Reading a Nanobody Interface One Side Chain at a Time

A protein surface that mixes greasy patches with charged side chains sets a binder two problems at once. The greasy parts call for side chains that shed water easily, while each charge calls for a partner of opposite sign or at least a polar neighbor. The target here, PRTRC system protein C from Halieaceae (the sequence shown may be one domain of it), poses both. Its site combines exposed strands, whose backbones can hydrogen bond with a partner, and loops carrying basic and acidic residues. The binder is a nanobody, a single antibody domain that makes contact through its variable loops, called CDRs, and here through part of its framework too. Both the structures and the verdicts below came from computer prediction; nothing was measured in a laboratory.

Target sequence: MAKQLQRVFVAGRLRIEDEHPRLDAEAAWKRMSSRYPHLRRAIVHDGTVRGGVLEIPLETPPAKTNG

Starting nanobody sequence: QVQLVESGGGLVQAGGSLRLACIASGRTSGDLDMAWFRQAPGKEREFVAAIKWSHNSKYYGESVKGRFTISRDNAKNTVYLQMNRLKPEDTAVYFCAAKEASYDIYVEPEDFDFWGQGTQVTVSS

Here is the predicted structure of the unmutated complex.
Amino acid sequence: MAKQLQRVFVAGRLRIEDEHPRLDAEAAWKRMSSRYPHLRRAIVHDGTVRGGVLEIPLETPPAKTNG
Amino acid sequence: QVQLVESGGGLVQAGGSLRLACIASGRTSGDLDMAWFRQAPGKEREFVAAIKWSHNSKYYGESVKGRFTISRDNAKNTVYLQMNRLKPEDTAVYFCAAKEASYDIYVEPEDFDFWGQGTQVTVSS
């Protein structure tokens, strides 16, 4: 029987289980991001298979500087 | 029926690079999820990287993340694996594998329906 891998978004030590497995990772995160304001604009990176889970890194963009 | 042919393997020194190619052909060579696996002597076949058809989403095994890049050229029905900063531990036969496109994420050899014959990569120290 084929085993579907669970997808998890990762930001530092925070691990957030995916709620939209039929969307690509970027679209899934957009749907979820309202609950994580500091990650709303995060960059969604390519996944890494680790420990039987597909981990999707979220990268916070650099803080804006005026000038 | 889908046929997969790998190319680009060879002998390279540690720290070097190689680019593997997998050309898909046959009646249903279009909408395929594609993956690379590798098998070193005495070891089980290990997941390396995959690329999904519909969104070109990519994912990698932990041991190759940051060094290998999978990509696809749909005009040529070809998937590539760019292998950088190669290590002796990367020595293996590399296999291309495919499955009819789906939304599911699979990393086990048993989940893939079509296989190439493999191409040898040997990394010397």
């Amino acid at each position: 029987m084929a085993k579907q891998l669970q997808r998890v978004f990762v930001a530092g030590r925070l691990r957030i289980e995916d709620e939209h497995p039929r969307l690509d990772a970027e679209a899934a995160w957009k749907r979820m991001s309202s609950r994580y304001p500091h990650l709303r604009r995060a960059i969604v990176h390519d996944g890494t298979v680790r420990g039987g889970v597909l981990e999707i890194p979220l990268e916070t963009p650099p803080a804006k500087t005026n000038g | 029926q889908v046929q997969l042919v790998e190319s680009g393997g060879g002998l390279v020194q540690a720290g070097g690079s190689l680019r593997l190619a997998c050309i898909a052909s046959g009646r249903t060579s279009g909408d395929l999820d594609m993956a690379w696996f590798r098998q070193a002597p005495g070891k089980e076949r290990e997941f390396v990287a995959a690329i999904k058809w519909s969104h070109n989403s990519k994912y990698y095994g932990e041991s190759v993340k940051g060094r290998f890049t999978i990509s696809r050229d749909n005009a040529k029905n070809t998937v590539y694996l760019q292998m950088n900063r190669l290590k002796p531990e990367d020595t293996a036969v590399y296999f291309c594998a495919a499955k009819e496109a789906s939304y599911d994420i699979y990393v086990e050899p048993e989940d893939f329906d079509f296989w190439g014959q493999g191409t040898q990569v040997t990394v010397s120290s």

Residues are numbered sequentially along each chain shown, not by an antibody scheme. In the starting model, the nanobody's CDR2 and the framework just after it lay along the target's strand residues from Gly47 to Arg50, with Asp46 beside them. The nanobody's CDR3 ran past target residues Ala2 to Leu5. Framework Glu62 formed a salt bridge with the target's Arg50, and framework Lys65 hydrogen bonded to the target's Thr48 and to the backbone of its Asp46. Each variant below was compared with the best design so far, called the parent.

The Y59K variant changed a CDR2 residue. In the parent, the nanobody's Tyr59 rested against the target's Gly47 and Leu54. The swap was strongly disfavored by the calculation, and the parent stayed as it was. The model did not settle on a reliable placement for the variant, so no new contacts can be read. A likely reason is that lysine put a charge where an aromatic ring had met a largely nonpolar surface.

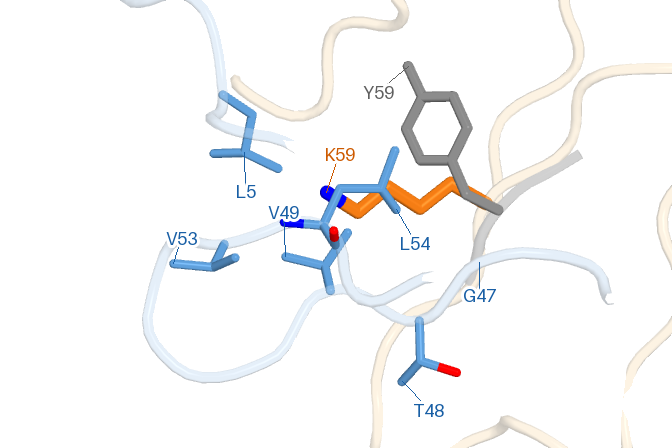
Y59K laid onto the earlier design's pose, with the old side chain in gray, the new one in orange and target residues including Gly47 and Leu54 in blue. In every panel, a dashed line is a polar contact in that particular model; the text counts only contacts that most of the models share.

The V107K variant brought the same kind of side chain to CDR3. The nanobody's Val107 had been in contact with the target's Leu5 and Val49, both nonpolar. In silico, the variant underperformed the parent by a wide margin, and the swap was dropped. Again the prediction gave no trustworthy pose. Burying a lysine charge between two nonpolar residues would be costly, which probably explains the drop.

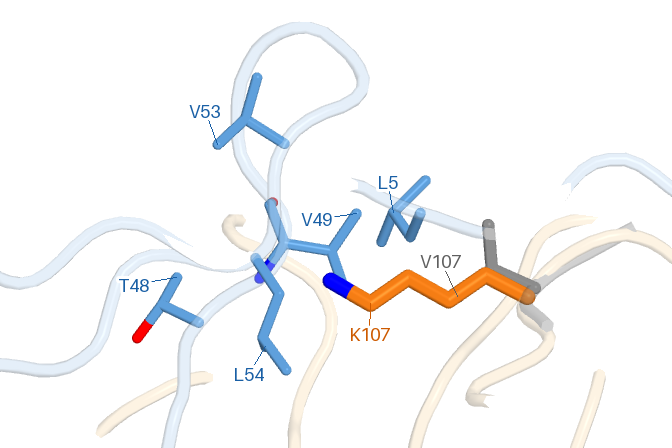
V107K laid onto the earlier design's pose, near the target's Leu5 and Val49.

The S57E variant returned to CDR2, where the nanobody's small Ser57 made only slight contact with the target's Asp24. With glutamate there, the variant outperformed the parent in silico, and S57E was carried forward. The modelled Glu57 formed a salt bridge with the target's Arg7 and hydrogen bonded to the backbone of its Ala25. Pairing a negative side chain with a basic one is the probable source of the gain.

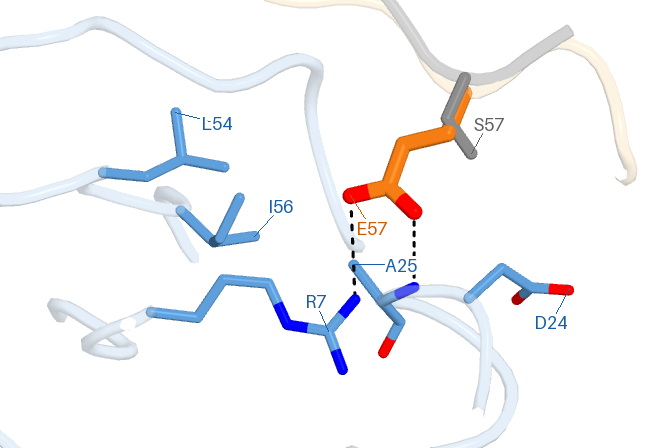
S57E, with the target's Arg7, Asp24 and Ala25 among the residues drawn.

The Y59S variant tested the nanobody's Tyr59 again, this time with a small polar residue in place of the ring that touched the target's Gly47 and Leu54. The calculation strongly disfavored it, and the tyrosine was kept. Ser59 still reached the target's Leu54 but no longer touched Gly47. Serine and lysine differ greatly in size and charge, yet both lack an aromatic ring, so the ring's broad surface is probably what mattered here.

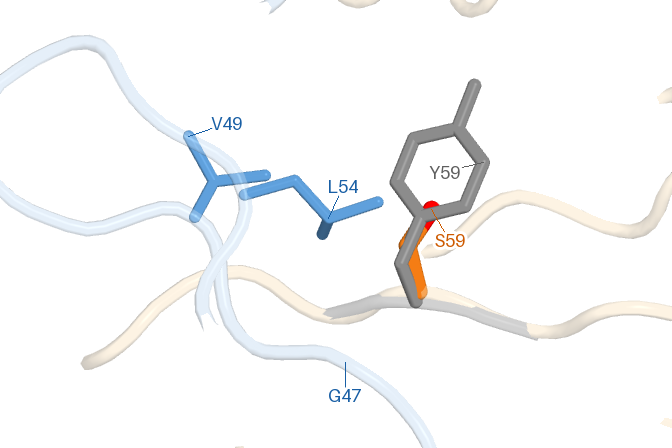
Y59S, beside the target's Gly47, Val49 and Leu54.

The K58F variant altered the neighboring CDR2 residue. The nanobody's Lys58 lay against the target's Asp46, while its backbone hydrogen bonded with that of the target's Gly47. Phenylalanine there was far less favorable by prediction, and the parent was retained. The backbone hydrogen bond survived, but the contact with Asp46 was gone. The loss of a positive charge close to an acidic residue is a plausible cause.

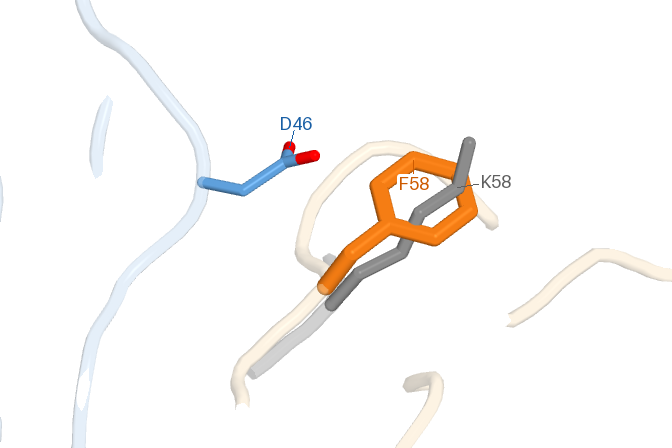
K58F, with the target's Asp46.

The D104K variant reversed a charge in CDR3. In the parent, the nanobody's Asp104 touched the target's Gln4 and hydrogen bonded to it. The swap was favored by the calculation, and D104K joined S57E in the parent. Lys104 kept its contact with Gln4 but lost the hydrogen bond, so its own contacts don't explain the gain. Elsewhere in the model, the nanobody's Glu57 now also rested on the target's Ala25, Tyr103 on its Pro21 and Ile105 on its Arg7. Those additions may have contributed.

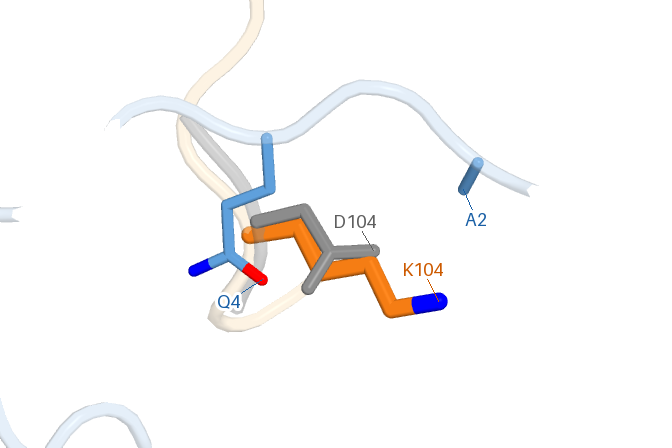
D104K, with the target's Ala2 and Gln4.

The D111N variant exchanged a charged CDR3 side chain for a neutral one of nearly the same size. The nanobody's Asp111 sat at the margin of the interface, only grazing the target's Lys3. The variant outperformed the parent in silico, and D111N was carried forward with the two earlier swaps. Asn111 made similarly faint contact with the target's Ala2 and Lys3. These contacts don't account for the improvement, particularly since an acid beside a lysine might have been expected to help.

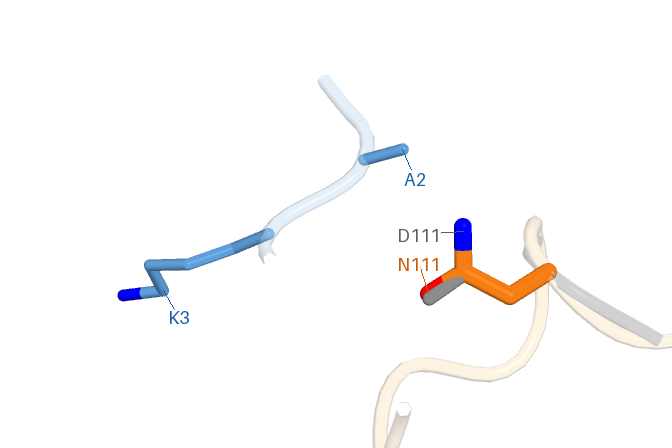
D111N, with the target's Ala2 and Lys3.

The K58Y variant tried a second aromatic residue at position 58, this one with a polar hydroxyl. The nanobody's Lys58 was still lying against the target's Asp46 and still sharing a backbone hydrogen bond with Gly47. The swap was strongly disfavored, so lysine remained. Tyr58 kept both contacts, and the nanobody's Val107 gained one with the target's Val49, so the contact pattern alone doesn't explain the result. What tyrosine and phenylalanine both lack is lysine's positive charge, which probably suits the acidic Asp46.

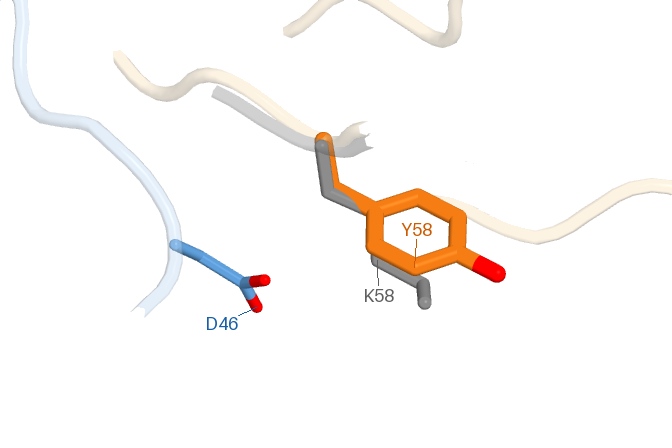
K58Y, with the target's Asp46.

The E57S variant put the original serine back into the improved parent. There, the nanobody's Glu57 held its salt bridge with the target's Arg7, its hydrogen bond to the backbone of Ala25 and its contact with Ala25. Removing it was disfavored by the calculation, and the glutamate stayed. Ser57 did no more than brush the target's Asp24. Since this swap undid one change by itself, it supports a predicted benefit from glutamate even alongside the other two carried swaps, probably through its charge.

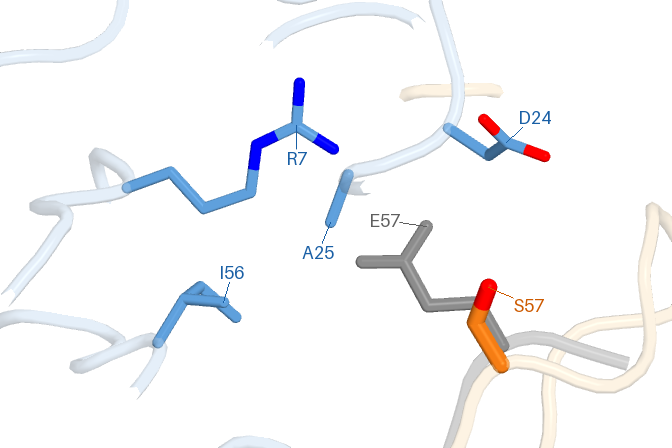
E57S, with the target's Arg7, Asp24 and Ala25 among the residues drawn.

The I105L variant made a subtle change in CDR3, one branched nonpolar side chain for another. The nanobody's Ile105 touched the target's Leu5, Arg7 and Leu54, and its backbone hydrogen bonded with that of Leu5. In silico, the variant ran level with the parent, which was left unchanged. Leu105 kept the backbone hydrogen bond and the contacts with Arg7 and Leu54, but its side chain no longer rested on Leu5. The similar size and polarity of the two residues fit the even result.

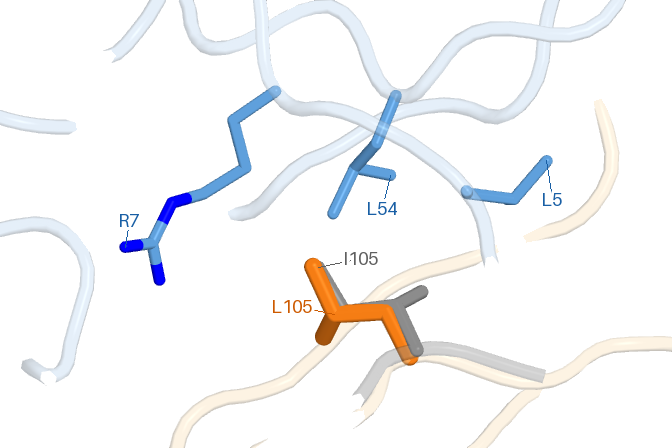
I105L, with the target's Leu5, Arg7 and Leu54.

The Y103Q variant replaced an aromatic CDR3 residue with a polar, uncharged one. The nanobody's Tyr103 rested against the target's Pro21 and Arg22. The variant underperformed badly in the calculation, and the tyrosine was kept. Gln103 still touched Arg22 but not Pro21, and the nanobody's Ile105 lost its contact with the target's Arg7. Glutamine has no ring to cover the proline, which may be the main loss.

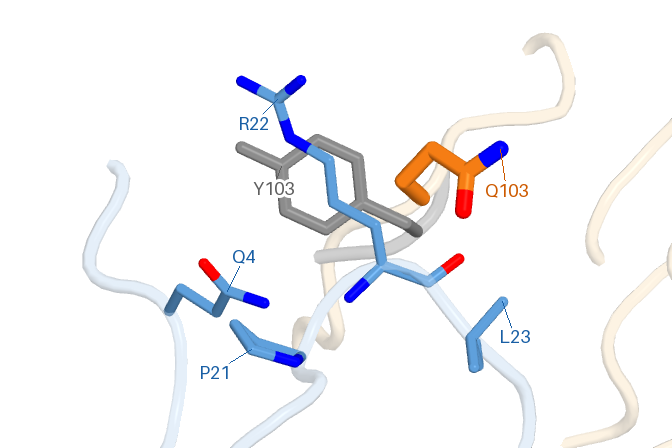
Y103Q, with the target's Pro21 and Arg22 among the residues drawn.

The Y106F variant removed a single hydroxyl group and kept the ring. In the parent, the nanobody's Tyr106, in CDR3, lay on the target's Lys3 and Gln4. The calculation saw no real difference, and the parent kept its tyrosine. Phe106 held the same two contacts. This suggests that the hydroxyl contributed little to predicted binding, although whether the ring itself is needed was left untested.

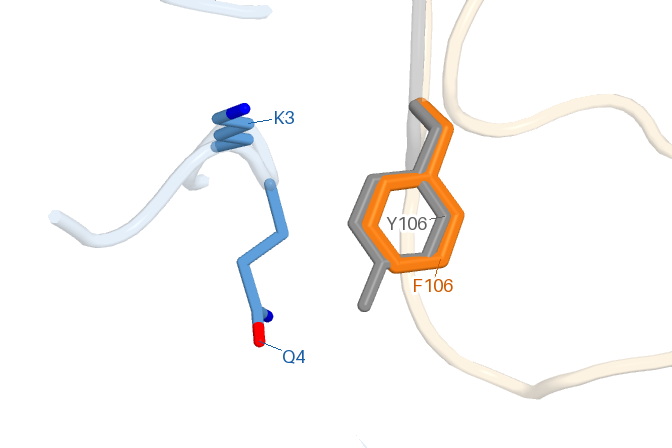
Y106F, with the target's Lys3 and Gln4.

The Y103D variant placed an acid where the nanobody's Tyr103 met the target's Pro21 and Arg22, offering a charge partner for the arginine. It was strongly disfavored by the calculation, and the parent stood. Asp103 did form a salt bridge with Arg22, but contact with Pro21 disappeared, as it had with glutamine. The new charge pair evidently did not make up, in the prediction, for what was probably the loss of the aromatic ring.

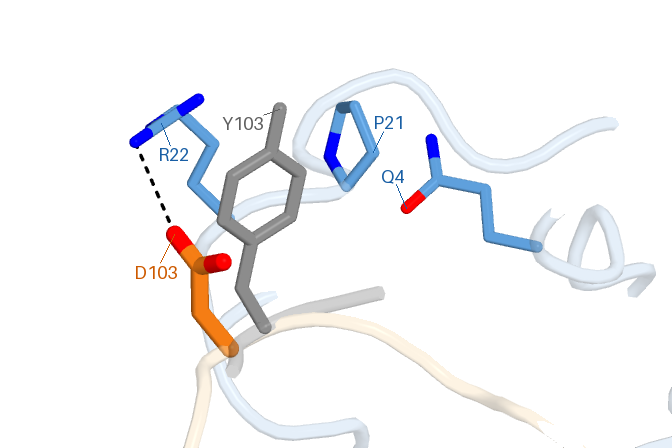
Y103D, with the target's Gln4, Pro21 and Arg22.

The I105T variant took the nanobody's Ile105, with its contacts to the target's Leu5, Arg7 and Leu54, and made it smaller and more polar. It performed about as well as the parent in silico, and isoleucine was retained. Thr105 preserved the backbone hydrogen bond with Leu5 and the contacts with Leu5 and Leu54, though not the one with Arg7. The nanobody's Val107 also gained contact with the target's Val49. The retained backbone bond may help explain the tolerance.

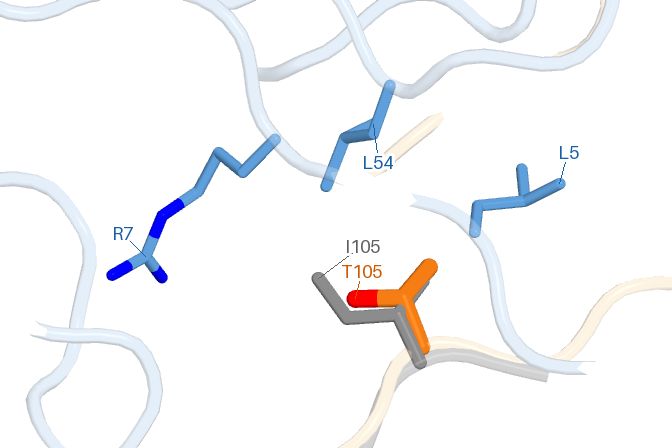
I105T, with the target's Leu5, Arg7 and Leu54.

The N111H variant set a larger, ring-bearing side chain at the edge of CDR3, where the nanobody's Asn111 only skimmed the target's Ala2 and Lys3. The outcome matched the parent's, so asparagine stayed. His111 settled more firmly against Lys3, yet that brought no predicted gain. One possibility is that a basic lysine offers little to a histidine, which can itself carry positive charge.

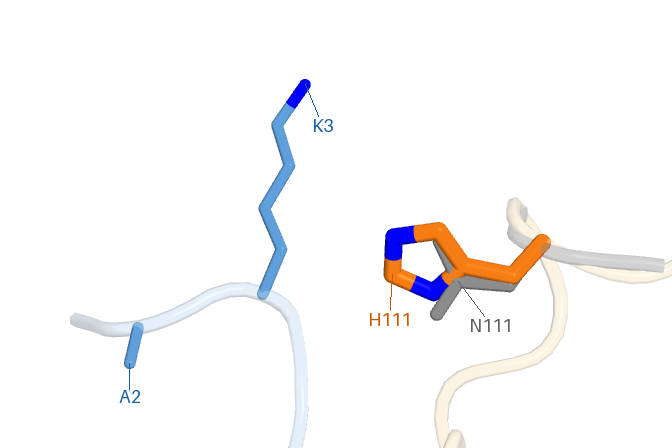
N111H, with the target's Ala2 and Lys3.

The E110M variant exchanged an acidic CDR3 side chain for a nonpolar one. The nanobody's Glu110 touched the target's Ala2 and hydrogen bonded to its backbone. The calculation neither favored nor disfavored the swap, and glutamate was kept. Met110 gave up those interactions and rested on the target's Met1 instead. Nonpolar contact between the two methionines may have offset the lost hydrogen bond.

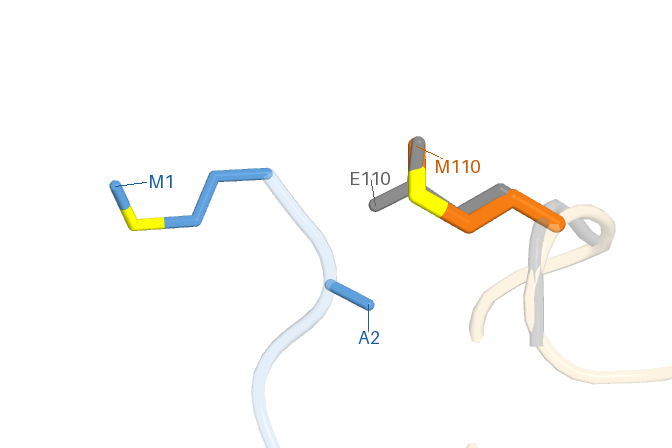
E110M, with the target's Met1 and Ala2.

The I105F variant tested a bulky aromatic residue in place of the nanobody's Ile105, which still touched the target's Leu5, Arg7 and Leu54. Its predicted standing was essentially the parent's, and isoleucine remained. Phe105 kept the backbone hydrogen bond with Leu5 and lay against Arg7 and Leu54, without the side-chain contact to Leu5. Like leucine and threonine, it left the backbone bond intact, which again may be why the change cost so little.

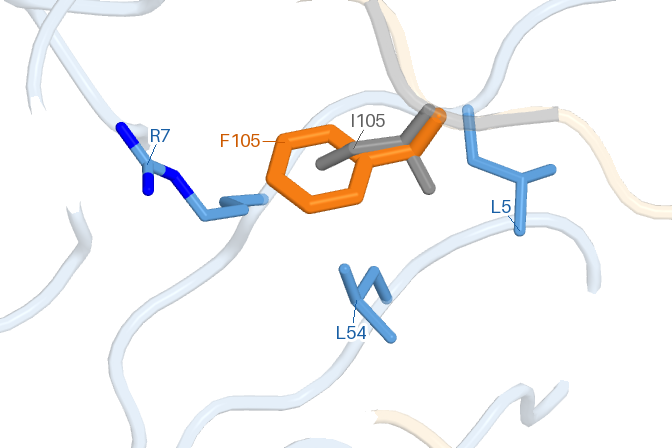
I105F, with the target's Leu5, Arg7 and Leu54.

The V107F variant enlarged a nonpolar CDR3 side chain. In the current parent, the nanobody's Val107 touched the target's Leu5. The swap was disfavored by the calculation, though less severely than lysine had been at this position, and valine stayed. Phe107 contacted both Leu5 and Val49, so the contacts themselves don't explain the decline. The ring may simply be too large for the space.

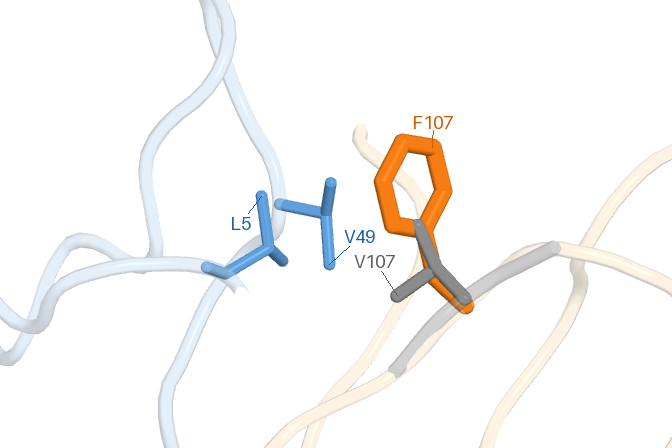
V107F, with the target's Leu5 and Val49.

The best design overall was therefore the parent carrying S57E, D104K and D111N. Together, these swaps were predicted to be a large improvement over the starting nanobody, and the final interface was modelled with confidence.

Final nanobody sequence: QVQLVESGGGLVQAGGSLRLACIASGRTSGDLDMAWFRQAPGKEREFVAAIKWSHNEKYYGESVKGRFTISRDNAKNTVYLQMNRLKPEDTAVYFCAAKEASYKIYVEPENFDFWGQGTQVTVSS

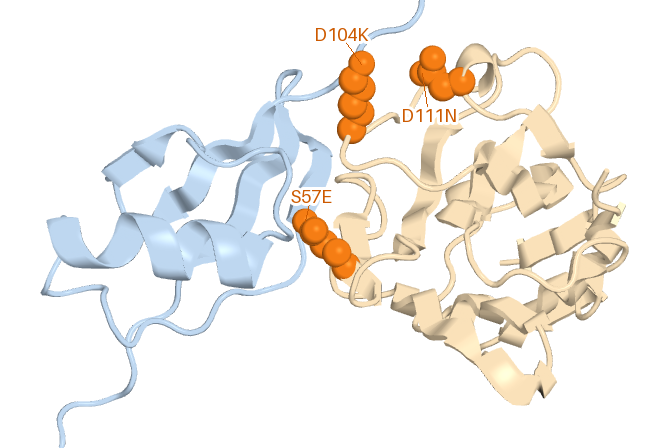
The whole final complex, with the target in pale blue, the binder in pale orange and the side chains that differ from the start as orange spheres.

What does this target want from a binder? The predictions favor an aromatic residue at nanobody position 59, against the target's Gly47 and Leu54, and another at 103, against Pro21 and Arg22. The substitutes tried at both positions fell far behind, and at 103 even a salt bridge with Arg22 was no remedy. Position 58 favors lysine beside the target's Asp46; neither aromatic replacement was tolerated. Position 57 favors glutamate, which can pair with Arg7, and this lesson was supported in both directions. Position 107 favors a compact nonpolar residue: phenylalanine was worse and lysine much worse.

Lysine at 104 and asparagine at 111 were each favored when introduced, but their contacts give no clear reason, so they are better treated as observations than as rules. Position 105 accepted leucine, threonine and phenylalanine equally well, while 106, 110 and 111 each tolerated the one further swap tried on the later parent. These are places where other design needs could guide the choice. Above all, the predictions advise against putting a charge into the nonpolar contacts at 59 and 107, giving up the rings at 59 and 103, or removing the positive charge at 58. They also caution that an added contact, or even a new salt bridge, does not guarantee a better predicted binder.